Client: The target is the ribosomal protein S18 acetylase RimI from Thermoanaerobacteraceae.

Target sequence: MQIQVIEDYEIFKKLIKLNWGSEIIVVHNTVYKPEDLKGFFAYDEDGNVIGMIGHIIKNNECEIVILESFKQNAGIGTALINKIEEIAKKEGCDRIWLITTNDNLNALGFYQKKGFKIKAVYPGVIDEARKIKPEIPLIADNGIPIRDEIELEKSIG

Starting minibinder: MDPFADLTREERRQLIRIFLRLVRRRAGGGEVSLDDIDWKALRRGVRMFRQGMSVDDFDFDSVPLD

Predicted structure:
């Protein structure tokens, strides 16, 4: 597995649209476009993209905006997070943080195992997100209503 | 409009794997933009996945790109 800086933003935009149904990302009352992000692709031995991570470094903080693995049980999420931790340390960030939703139990488990802590819960804010991105489902595949945002963070230094 | 709104999270992962294999086929075969990726090939791939076929077993070389 090789991890490389994202340079082909047309592929990045297409993957975001295929993965979430839209090229915009709505999180913590903010609209991001793929062009707003820096990131990395993970590649398999054959050169296929098998995962991606997108981040923003601002005000000595690193926000993980997207993290996706396209192949389960391959350690792709771990490798991408390790790369972001490396970059955040090099850039002198005080913390790494992210927002996930209340339904995303796999993300909650994954990040906490990586040393992230729940910082805050924002009940009901997905109703506002749906005004911008109405394609956000009411109910997740696992049957949990998608309603709340959960902020996770990991301190650096 | 998202033509794939009915897909589960796992089905979207398989859709993405199909897309990425088609992108590599087109890049090796000439100057074709990503906008020319055949929606029919993507939909056929999703249908085959729903019928139980693994994306790893799907013969992408036989799928028309046009």
């Amino acid at each position: 597995m090789q991890i490389q800086v994202i340079e082909d933003y047309e592929i990045f935009k297409k993957l975001i649209k295929l993965n979430w149904g839209s090229e915009i990302i709505v999180v913590h009352n903010t609209v991001y476009k793929p062009e707003d992000l820096k990131g990395f692709f993970a590649y398999d031995e054959d050169g296929n993209v098998i995962g991606m991570i997108g981040h923003i470094i601002k005000n000595n903080e690193c926000e993980i905006v997207i993290l996706e693995s396209f192949k389960q049980n391959a350690g792709i999420g771990t490798a991408l997070i390790n790369k972001i931790e490396e970059i955040a340390k090099k850039e002198g960030c005080d913390r790494i943080w992210l927002i996930t939703t209340n339904d995303n139990l796999n993300a909650l488990g994954f990040y906490q195992k990586k040393g992230f802590k729940i910082k805050a819960v924002y009940p009901g804010v997905i109703d506002e997100a749906r005004k911008i991105k109405p394609e956000i489902p009411l109910i997740a595949d696992n049957g949990i209503p998608i309603r709340d945002e959960i902020e996770l963070e990991k301190s650096i230094g | 409009m998202d033509p794939f709104a009915d897909l589960t999270r796992e089905e979207r992962r398989q859709l993405i794997r199909i897309f990425l294999r088609l992108v590599r086929r087109r890049a090796g075969g000439g100057e074709v933009s990503l906008d020319d990726i055949d929606w029919k090939a993507l939909r056929r791939g999703v249908r085959m996945f729903r019928q139980g076929m693994s994306v790893d077993d799907f013969d992408f070389d036989s799928v028309p790109l046009d």

Consultant: Every structure and binding effect here is inferred by computation, not observed in an experiment.

Client: How does arginine in place of the binder's Phe19 alter the interaction?

Consultant: The predicted interaction is greatly diminished. Phe19, on the binder's first helix, lies against the target's Lys14, Leu15 and Leu18, whereas the mutant has no reliable bound position. A charged group is probably a poor substitute for a ring on this largely greasy patch. The starting design remains the parent.

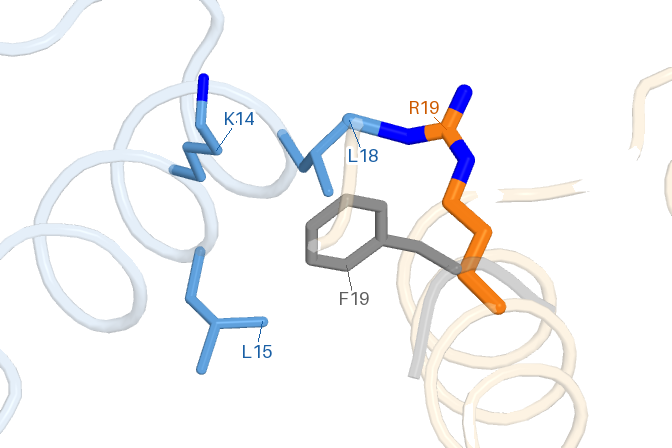
Arginine (orange) in place of Phe19 (gray), with target Lys14, Leu15 and Leu18 in blue. Dashes in these pictures mark polar contacts in a single prediction; only those that persist from model to model count as bonds in the text.

Client: Does leucine in place of Arg12 help or hurt?

Consultant: It hurts predicted binding badly, so Arg12 stays. That arginine hydrogen-bonds to the backbone of target Leu18 and rests against Asn19. Leucine's side chain cannot donate a hydrogen bond, which may be why no convincing complex emerges.

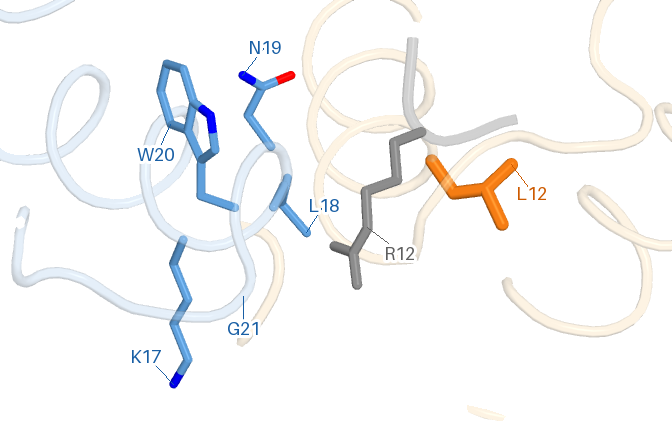
Leucine in place of Arg12, overlaid on the parent's pose near target Leu18 and Asn19.

Client: What happens to binding with leucine in place of Val23?

Consultant: It is predicted to improve, and this mutant becomes the parent. Both side chains only graze target Ile11, though the binder's neighboring Arg24 gains a hydrogen bond to the backbone of target Gly47. Leucine generally suits a helix better than valine does, so it may steady this stretch.

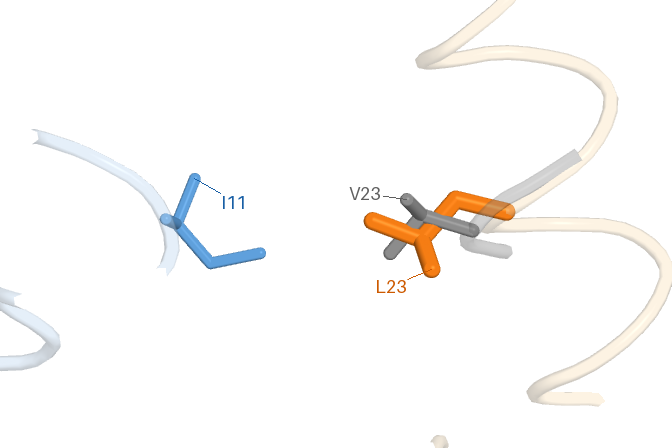
Leucine in place of Val23, beside target Ile11.

Client: True or false: glutamine in place of Arg9 would boost affinity.

Consultant: False; computed affinity goes down, and the parent stands. Glutamine keeps the hydrogen bond from its own backbone to target Asp141 and adds bonds to the backbone and side chain of target Asn19. However, it gives up arginine's salt bridge with target Glu68, apparently a poor trade in this parent.

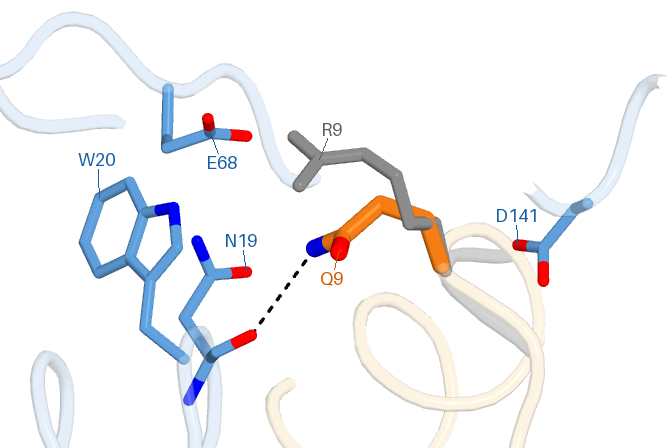
Glutamine in place of Arg9, with target Asn19, Glu68 and Asp141.

Client: Tell me whether affinity is gained or lost with histidine in place of Arg9, tyrosine in place of Arg12 and serine in place of Ile16.

Consultant: Much of the predicted affinity is lost, and none of these is kept. In the parent, Arg9 pairs with target Glu68, Arg12 bonds to the target backbone, and Ile16 covers target Leu18, Asn19 and Phe70. The mutant cannot be placed with confidence, and any of the mutations could be responsible.

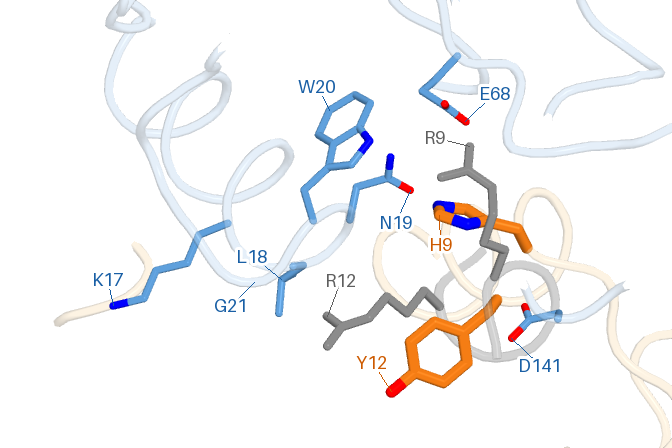
Tyrosine in place of Arg12 and histidine in place of Arg9, overlaid on the parent's pose near target Leu18, Asn19 and Glu68.

Client: Is it correct that lysine in place of Glu10, valine in place of Ile16 and tyrosine in place of Phe19 together outperform the parent?

Consultant: Correct; modelled binding is better, making this the new parent. Each position keeps its target neighbors: Lys10 brushes Gln72, Val16 meets Leu18, Asn19 and Phe70, and Tyr19 covers Lys14, Leu15 and Leu18. Elsewhere on the binder, Arg13 settles against target Glu68, Gln14 bonds to the backbone of target Phe70, and Asp35 forms a salt bridge with target Lys14, while Phe4 leaves target Leu18. The smaller valine may let the helix seat better, but this mutant alone cannot assign credit.

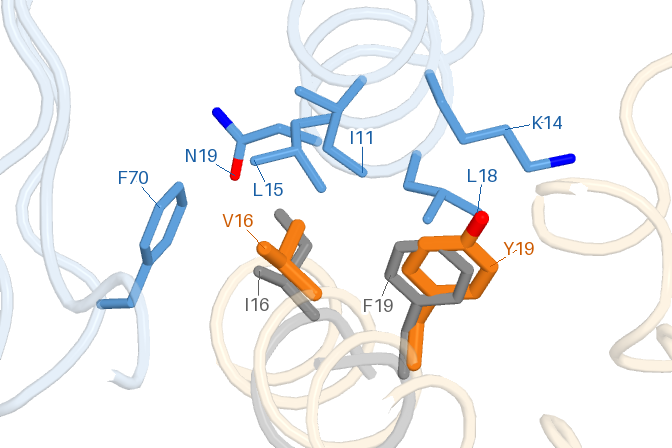
Valine in place of Ile16 and tyrosine in place of Phe19, with target Leu15, Leu18 and Phe70.

Client: State how the interaction changes with serine in place of Asp2, lysine in place of both Arg9 and Arg17, and methionine in place of Arg12.

Consultant: It is sharply diminished in the prediction, with no trustworthy bound arrangement, so the parent is retained. There, Asp2 skims target Gly21, Arg9 bonds through its backbone to target Asp141, and Arg17 leans on target Phe70. The lysines preserve charge, but methionine cannot supply Arg12's hydrogen bond, making it a plausible culprit.

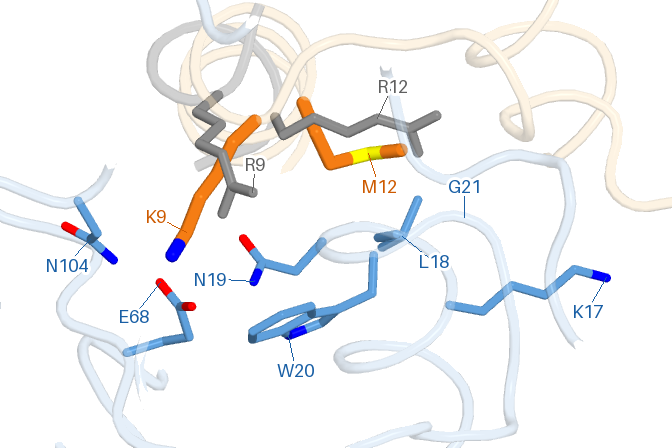
Methionine in place of Arg12 and lysine in place of Arg9, near target Leu18, Asn19 and Glu68.

Client: Does it help or hurt to put glutamine in place of Arg12, lysine in place of Arg17, glycine in place of Leu23 and asparagine in place of Arg24?

Consultant: It hurts computed binding severely, and the mutant is dropped. The parent's Arg12 reaches the target backbone at Leu18, and its Arg24 bonds to target Asp46, Gly47 and Asn48. Shorter side chains may lose some of those bonds, and glycine may loosen the helix, but without a dependable complex the cause is uncertain.

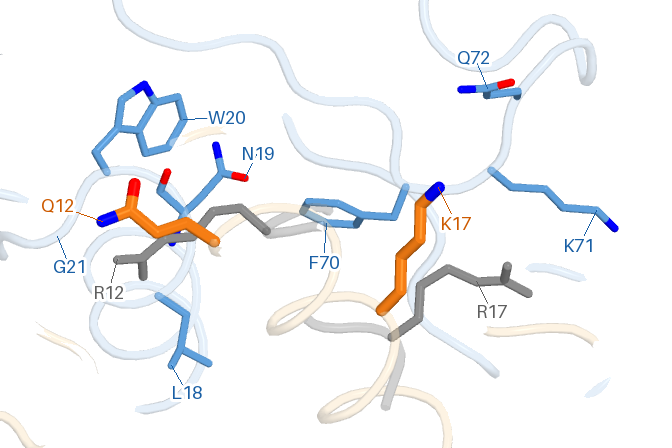
Glutamine in place of Arg12 and lysine in place of Arg17, near target Leu18, Phe70 and Lys71.

Client: What happens with methionine in place of both Val16 and Arg17, phenylalanine in place of Tyr19 and asparagine in place of Arg21?

Consultant: Binding is expected to get much weaker, so the parent stays. Replacing Arg17 removes a positive charge near target Lys71, and Arg21 hardly meets target Asn48, yet the mutant finds no clear docking position. A long methionine might crowd the spot Val16 occupies against target Leu18, Asn19 and Phe70, though that mutation is not isolated.

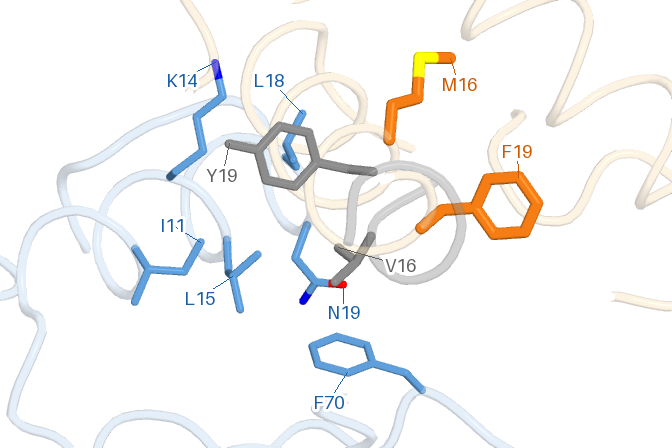
Methionine in place of Val16 and phenylalanine in place of Tyr19, overlaid on the parent's pose near target Leu15, Leu18 and Phe70.

Client: True or false: affinity rises with glutamate in place of Arg24, methionine in place of Leu34 and isoleucine in place of Leu42.

Consultant: False; predicted affinity falls steeply, leaving no credible complex and nothing to carry forward. In the parent, Leu34 sits in a loop against target Glu10 and Ile11, while Leu42, on the second helix, scarcely reaches target Leu18. Arg24 hydrogen-bonds to the target loop from Asp46 to Asn48. Glutamate cannot donate those bonds and may be repelled by Asp46, although the other mutations could contribute.

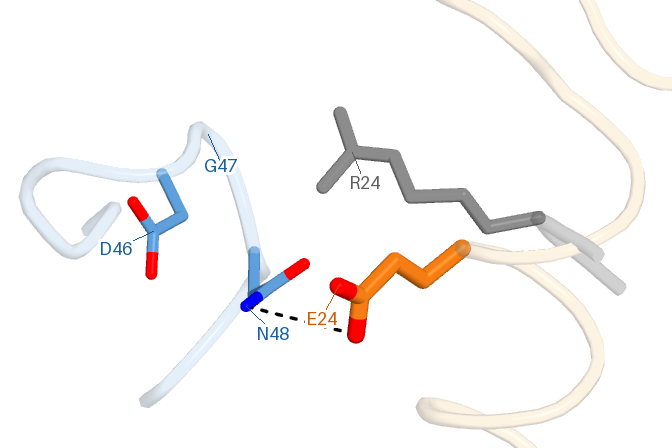
Glutamate in place of Arg24, beside target Asp46, Gly47 and Asn48.

Client: Tell me whether isoleucine in place of Val16 gains or loses affinity.

Consultant: It loses predicted affinity, so valine stays. Both touch target Leu18, Asn19 and Phe70. With isoleucine, the binder's Asp2 and Phe4 pick up target Gly21 and Leu18, but Arg13's packing against target Glu68 and Gln14's bond to target Phe70 disappear. One extra carbon seems enough to shift how the helix sits.

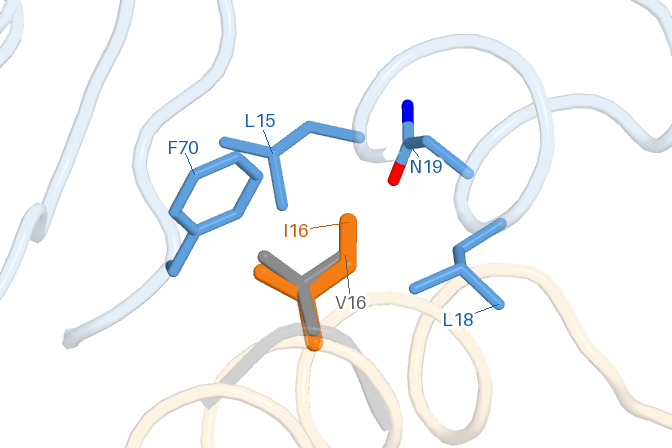
Isoleucine in place of Val16, among target Leu15, Leu18, Asn19 and Phe70.

Client: Is it correct that the parent is outperformed with glutamine in place of Arg9, glutamate in place of Lys10, phenylalanine in place of Tyr19 and alanine in place of Gly28?

Consultant: Correct; this mutant is modelled to bind better and takes over as parent. Gln9 adds hydrogen bonds to target Asn19, and this time the outgoing Arg9 has no salt bridge to lose, which may make the exchange more favorable. Glu10 only brushes the target, Phe19 covers the same patch as tyrosine, and Ala28 makes no lasting contact, though it may stabilize the helix. The binder's Phe4 regains target Leu18, while Arg24's bond to target Asn48 and Asp35's salt bridge go. No single mutation can be credited.

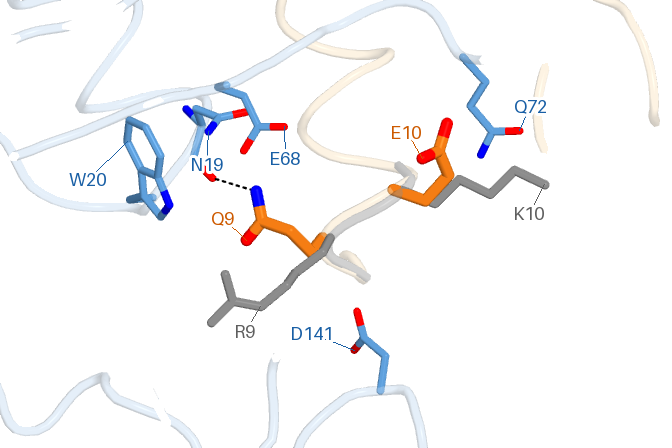
Glutamine in place of Arg9 and glutamate in place of Lys10, with target Asn19, Gln72 and Asp141.

Client: How is the interaction altered by arginine in place of Gln9, isoleucine in place of Val16, proline in place of Glu31 and alanine in place of Leu34?

Consultant: The computed interaction is diminished, and the parent holds. Arg9 swaps the bonds to target Asn19 for a salt bridge with Glu68. Ala34 touches target Lys14 instead of Glu10 and Ile11, and position 31 stays out of steady contact. With Ile16 present, the binder's Arg13 again loses its packing on target Glu68, although the blame may be shared.

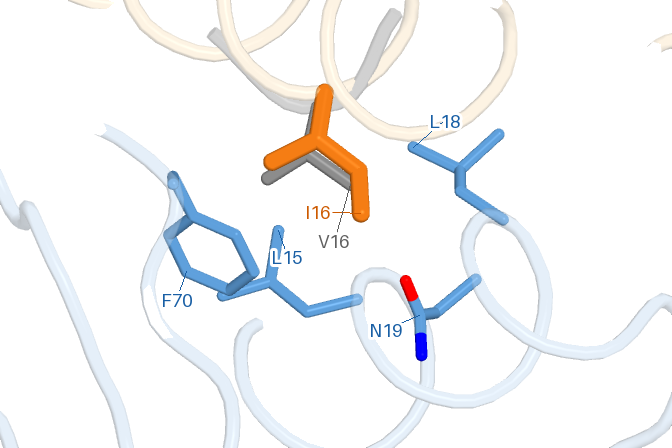
Isoleucine in place of Val16, facing target Leu18, Asn19 and Phe70.

Client: Take tyrosine in place of Phe4, histidine in place of Gln9, glutamine in place of Leu20 and asparagine in place of Arg24. Does that help or hurt?

Consultant: It hurts modelled binding, and none is adopted. Tyr4 still meets target Leu18, while His9 hydrogen-bonds to target Glu68 instead of Asn19. Gln20 gains a bond to the backbone of target Val49 but loses leucine's contact with target Leu15, and Asn24 bonds to target Gly47 and Asn48 rather than Asp46. The new polar contacts may not repay the lost hydrophobic packing.

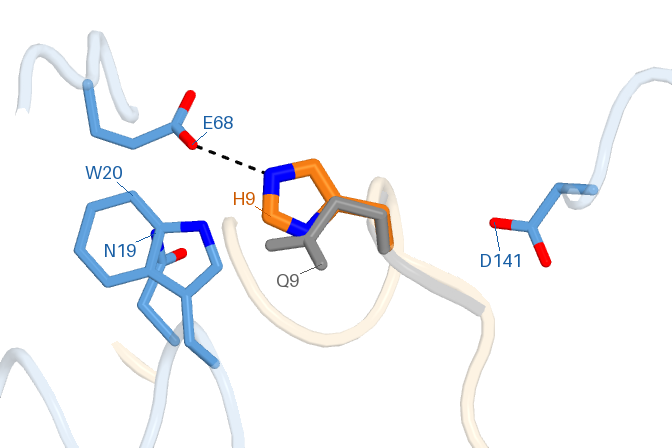
Histidine in place of Gln9, with target Asn19, Trp20, Glu68 and Asp141.

Client: What happens if we go with only isoleucine in place of Val16 in this parent?

Consultant: Predicted binding gets much weaker, so valine is kept. Isoleucine reaches target Leu15 as well as Leu18, Asn19 and Phe70, and the binder's Asp2 meets target Gly21, but Arg13 once more stops packing against target Glu68. Extra bulk here appears to cost more than it adds, though the contacts do not explain why the penalty is larger now.

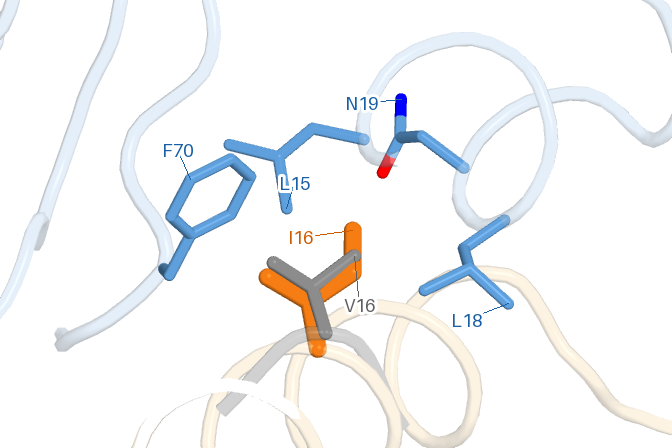
Isoleucine in place of Val16, beside target Leu15, Leu18, Asn19 and Phe70.

Client: True or false: histidine in place of Val16 would raise affinity.

Consultant: False; expected affinity drops a long way, and the parent is unchanged. Valine fits against target Leu18, Asn19 and Phe70, whereas the histidine mutant has no well-defined binding mode. Its ring is probably too large and polar for that spot.

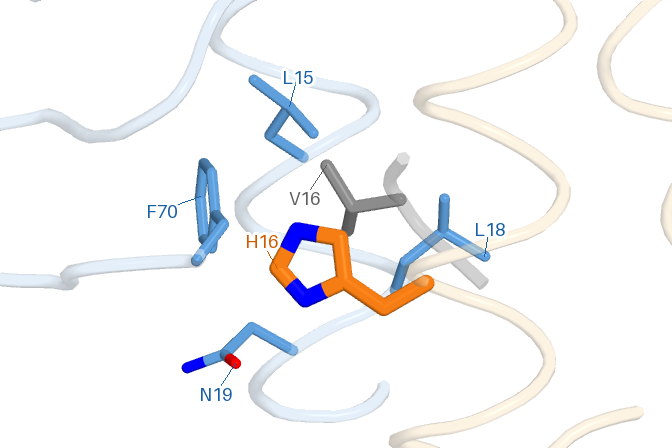
Histidine in place of Val16, near target Leu18, Asn19 and Phe70.

Client: Tell me whether the binder gains or loses affinity with tyrosine in place of each of Phe19, Arg25 and Phe49, plus serine in place of Glu31.

Consultant: It gains predicted affinity and becomes the parent. Tyr19 keeps the ring against target Lys14, Leu15 and Leu18 and extends to Ile11. Binder positions 25, 31 and 49 have no persistent target contact before or after. Tyr19 is the visible change at the interface, but the others could act through the binder's fold.

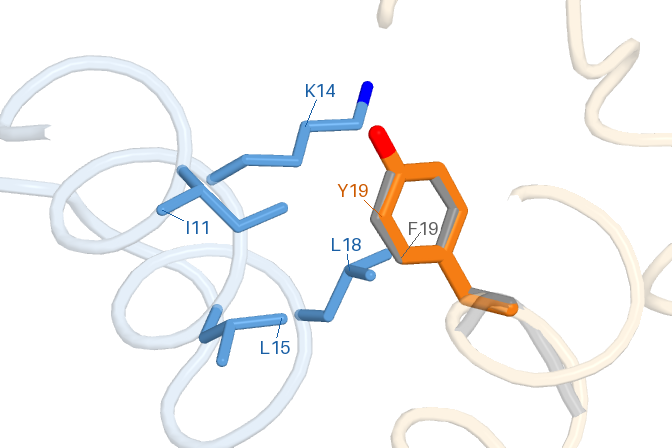
Tyrosine in place of Phe19, with target Ile11, Lys14, Leu15 and Leu18.

Client: Is it correct that a mutant with leucine in place of Arg12 outperforms this parent?

Consultant: Incorrect; it is predicted to underperform by a wide margin and is set aside. Arg12 still bonds to the backbone of target Leu18 and lies against Asn19, and leucine again yields no reliable complex. The gains elsewhere apparently cannot make up for this polar anchor.

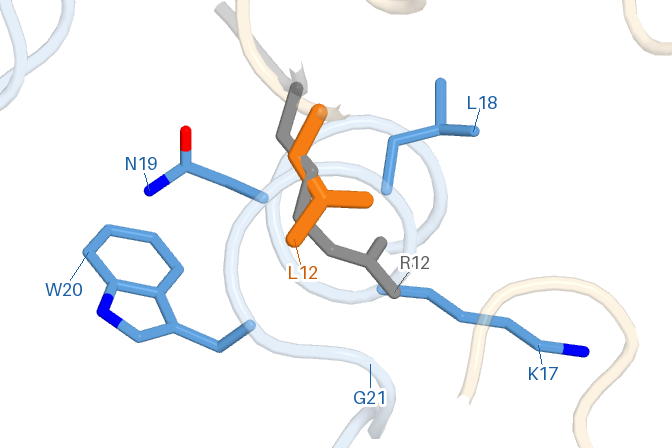
Leucine in place of Arg12, near target Leu18, Asn19 and Trp20.

Client: State the effect of tyrosine in place of both Gln9 and Arg24, asparagine in place of Arg13 and serine in place of Val16.

Consultant: The modelled interaction is greatly diminished, and the parent stays. The mutations put at risk Gln9's bonds to target Asn19, Arg13's salt bridge with target Glu68, Val16's nonpolar packing and Arg24's bond to target Asp46. The mutant's placement is too uncertain to show which matters most.

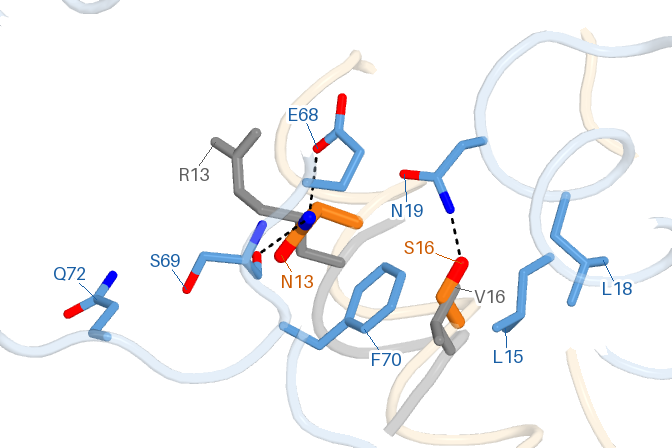
Asparagine in place of Arg13 and serine in place of Val16, near target Leu18, Glu68 and Phe70.

Client: Which design is best overall?

Consultant: The current parent, which has a confidently modelled interface and is predicted to bind far better than the start. It carries the new residues Gln9, Val16, Tyr19, Leu23, Tyr25, Ala28, Ser31 and Tyr49.

Its sequence is: MDPFADLTQEERRQLVRIYLRLLRYRAAGGSVSLDDIDWKALRRGVRMYRQGMSVDDFDFDSVPLD

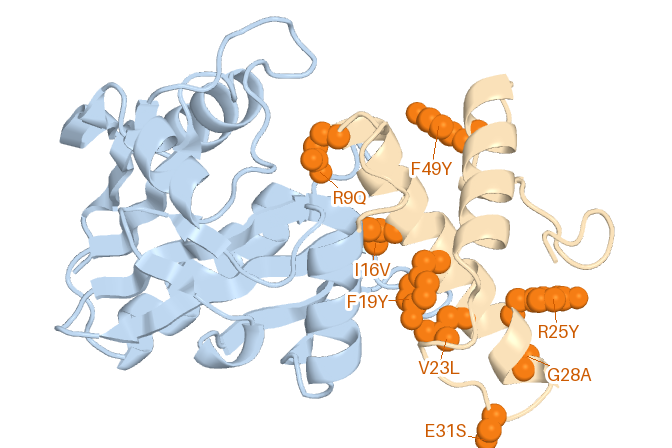
The final complex, with the target pale blue, the binder pale orange and side chains that differ from the start as orange spheres.

Client: So what does this target want from a binder?

Consultant: The predictions favor a helix with a hydrophobic center and polar anchors at either end. In the center, binder Leu15, Val16, Tyr19 and Leu20 cover the target surface formed by Ile11, Leu15, Leu18, Val49 and Phe70. Position 16 does best small and nonpolar, with valine ahead of even isoleucine. Position 19 suits an aromatic ring, as both phenylalanine and tyrosine appear in improved mutants, and leucine beats valine at 23.

Among the binder's anchors, Arg12 has the clearest support, donating a hydrogen bond to the backbone of target Leu18. Arg13 against target Glu68 and Arg24 against the target's Asp46 loop also look worth keeping, though they are only ever changed alongside other residues. Position 9 depends on context, with arginine able to pair with target Glu68 and glutamine with target Asn19.

The predictions argue against leucine at 12, added bulk at 16 and arginine at 19, and more tentatively against polar residues at 16 or 20 and a negative charge at 24. They favor a side chain that preserves its neighbors' contacts over one that merely touches more of the target.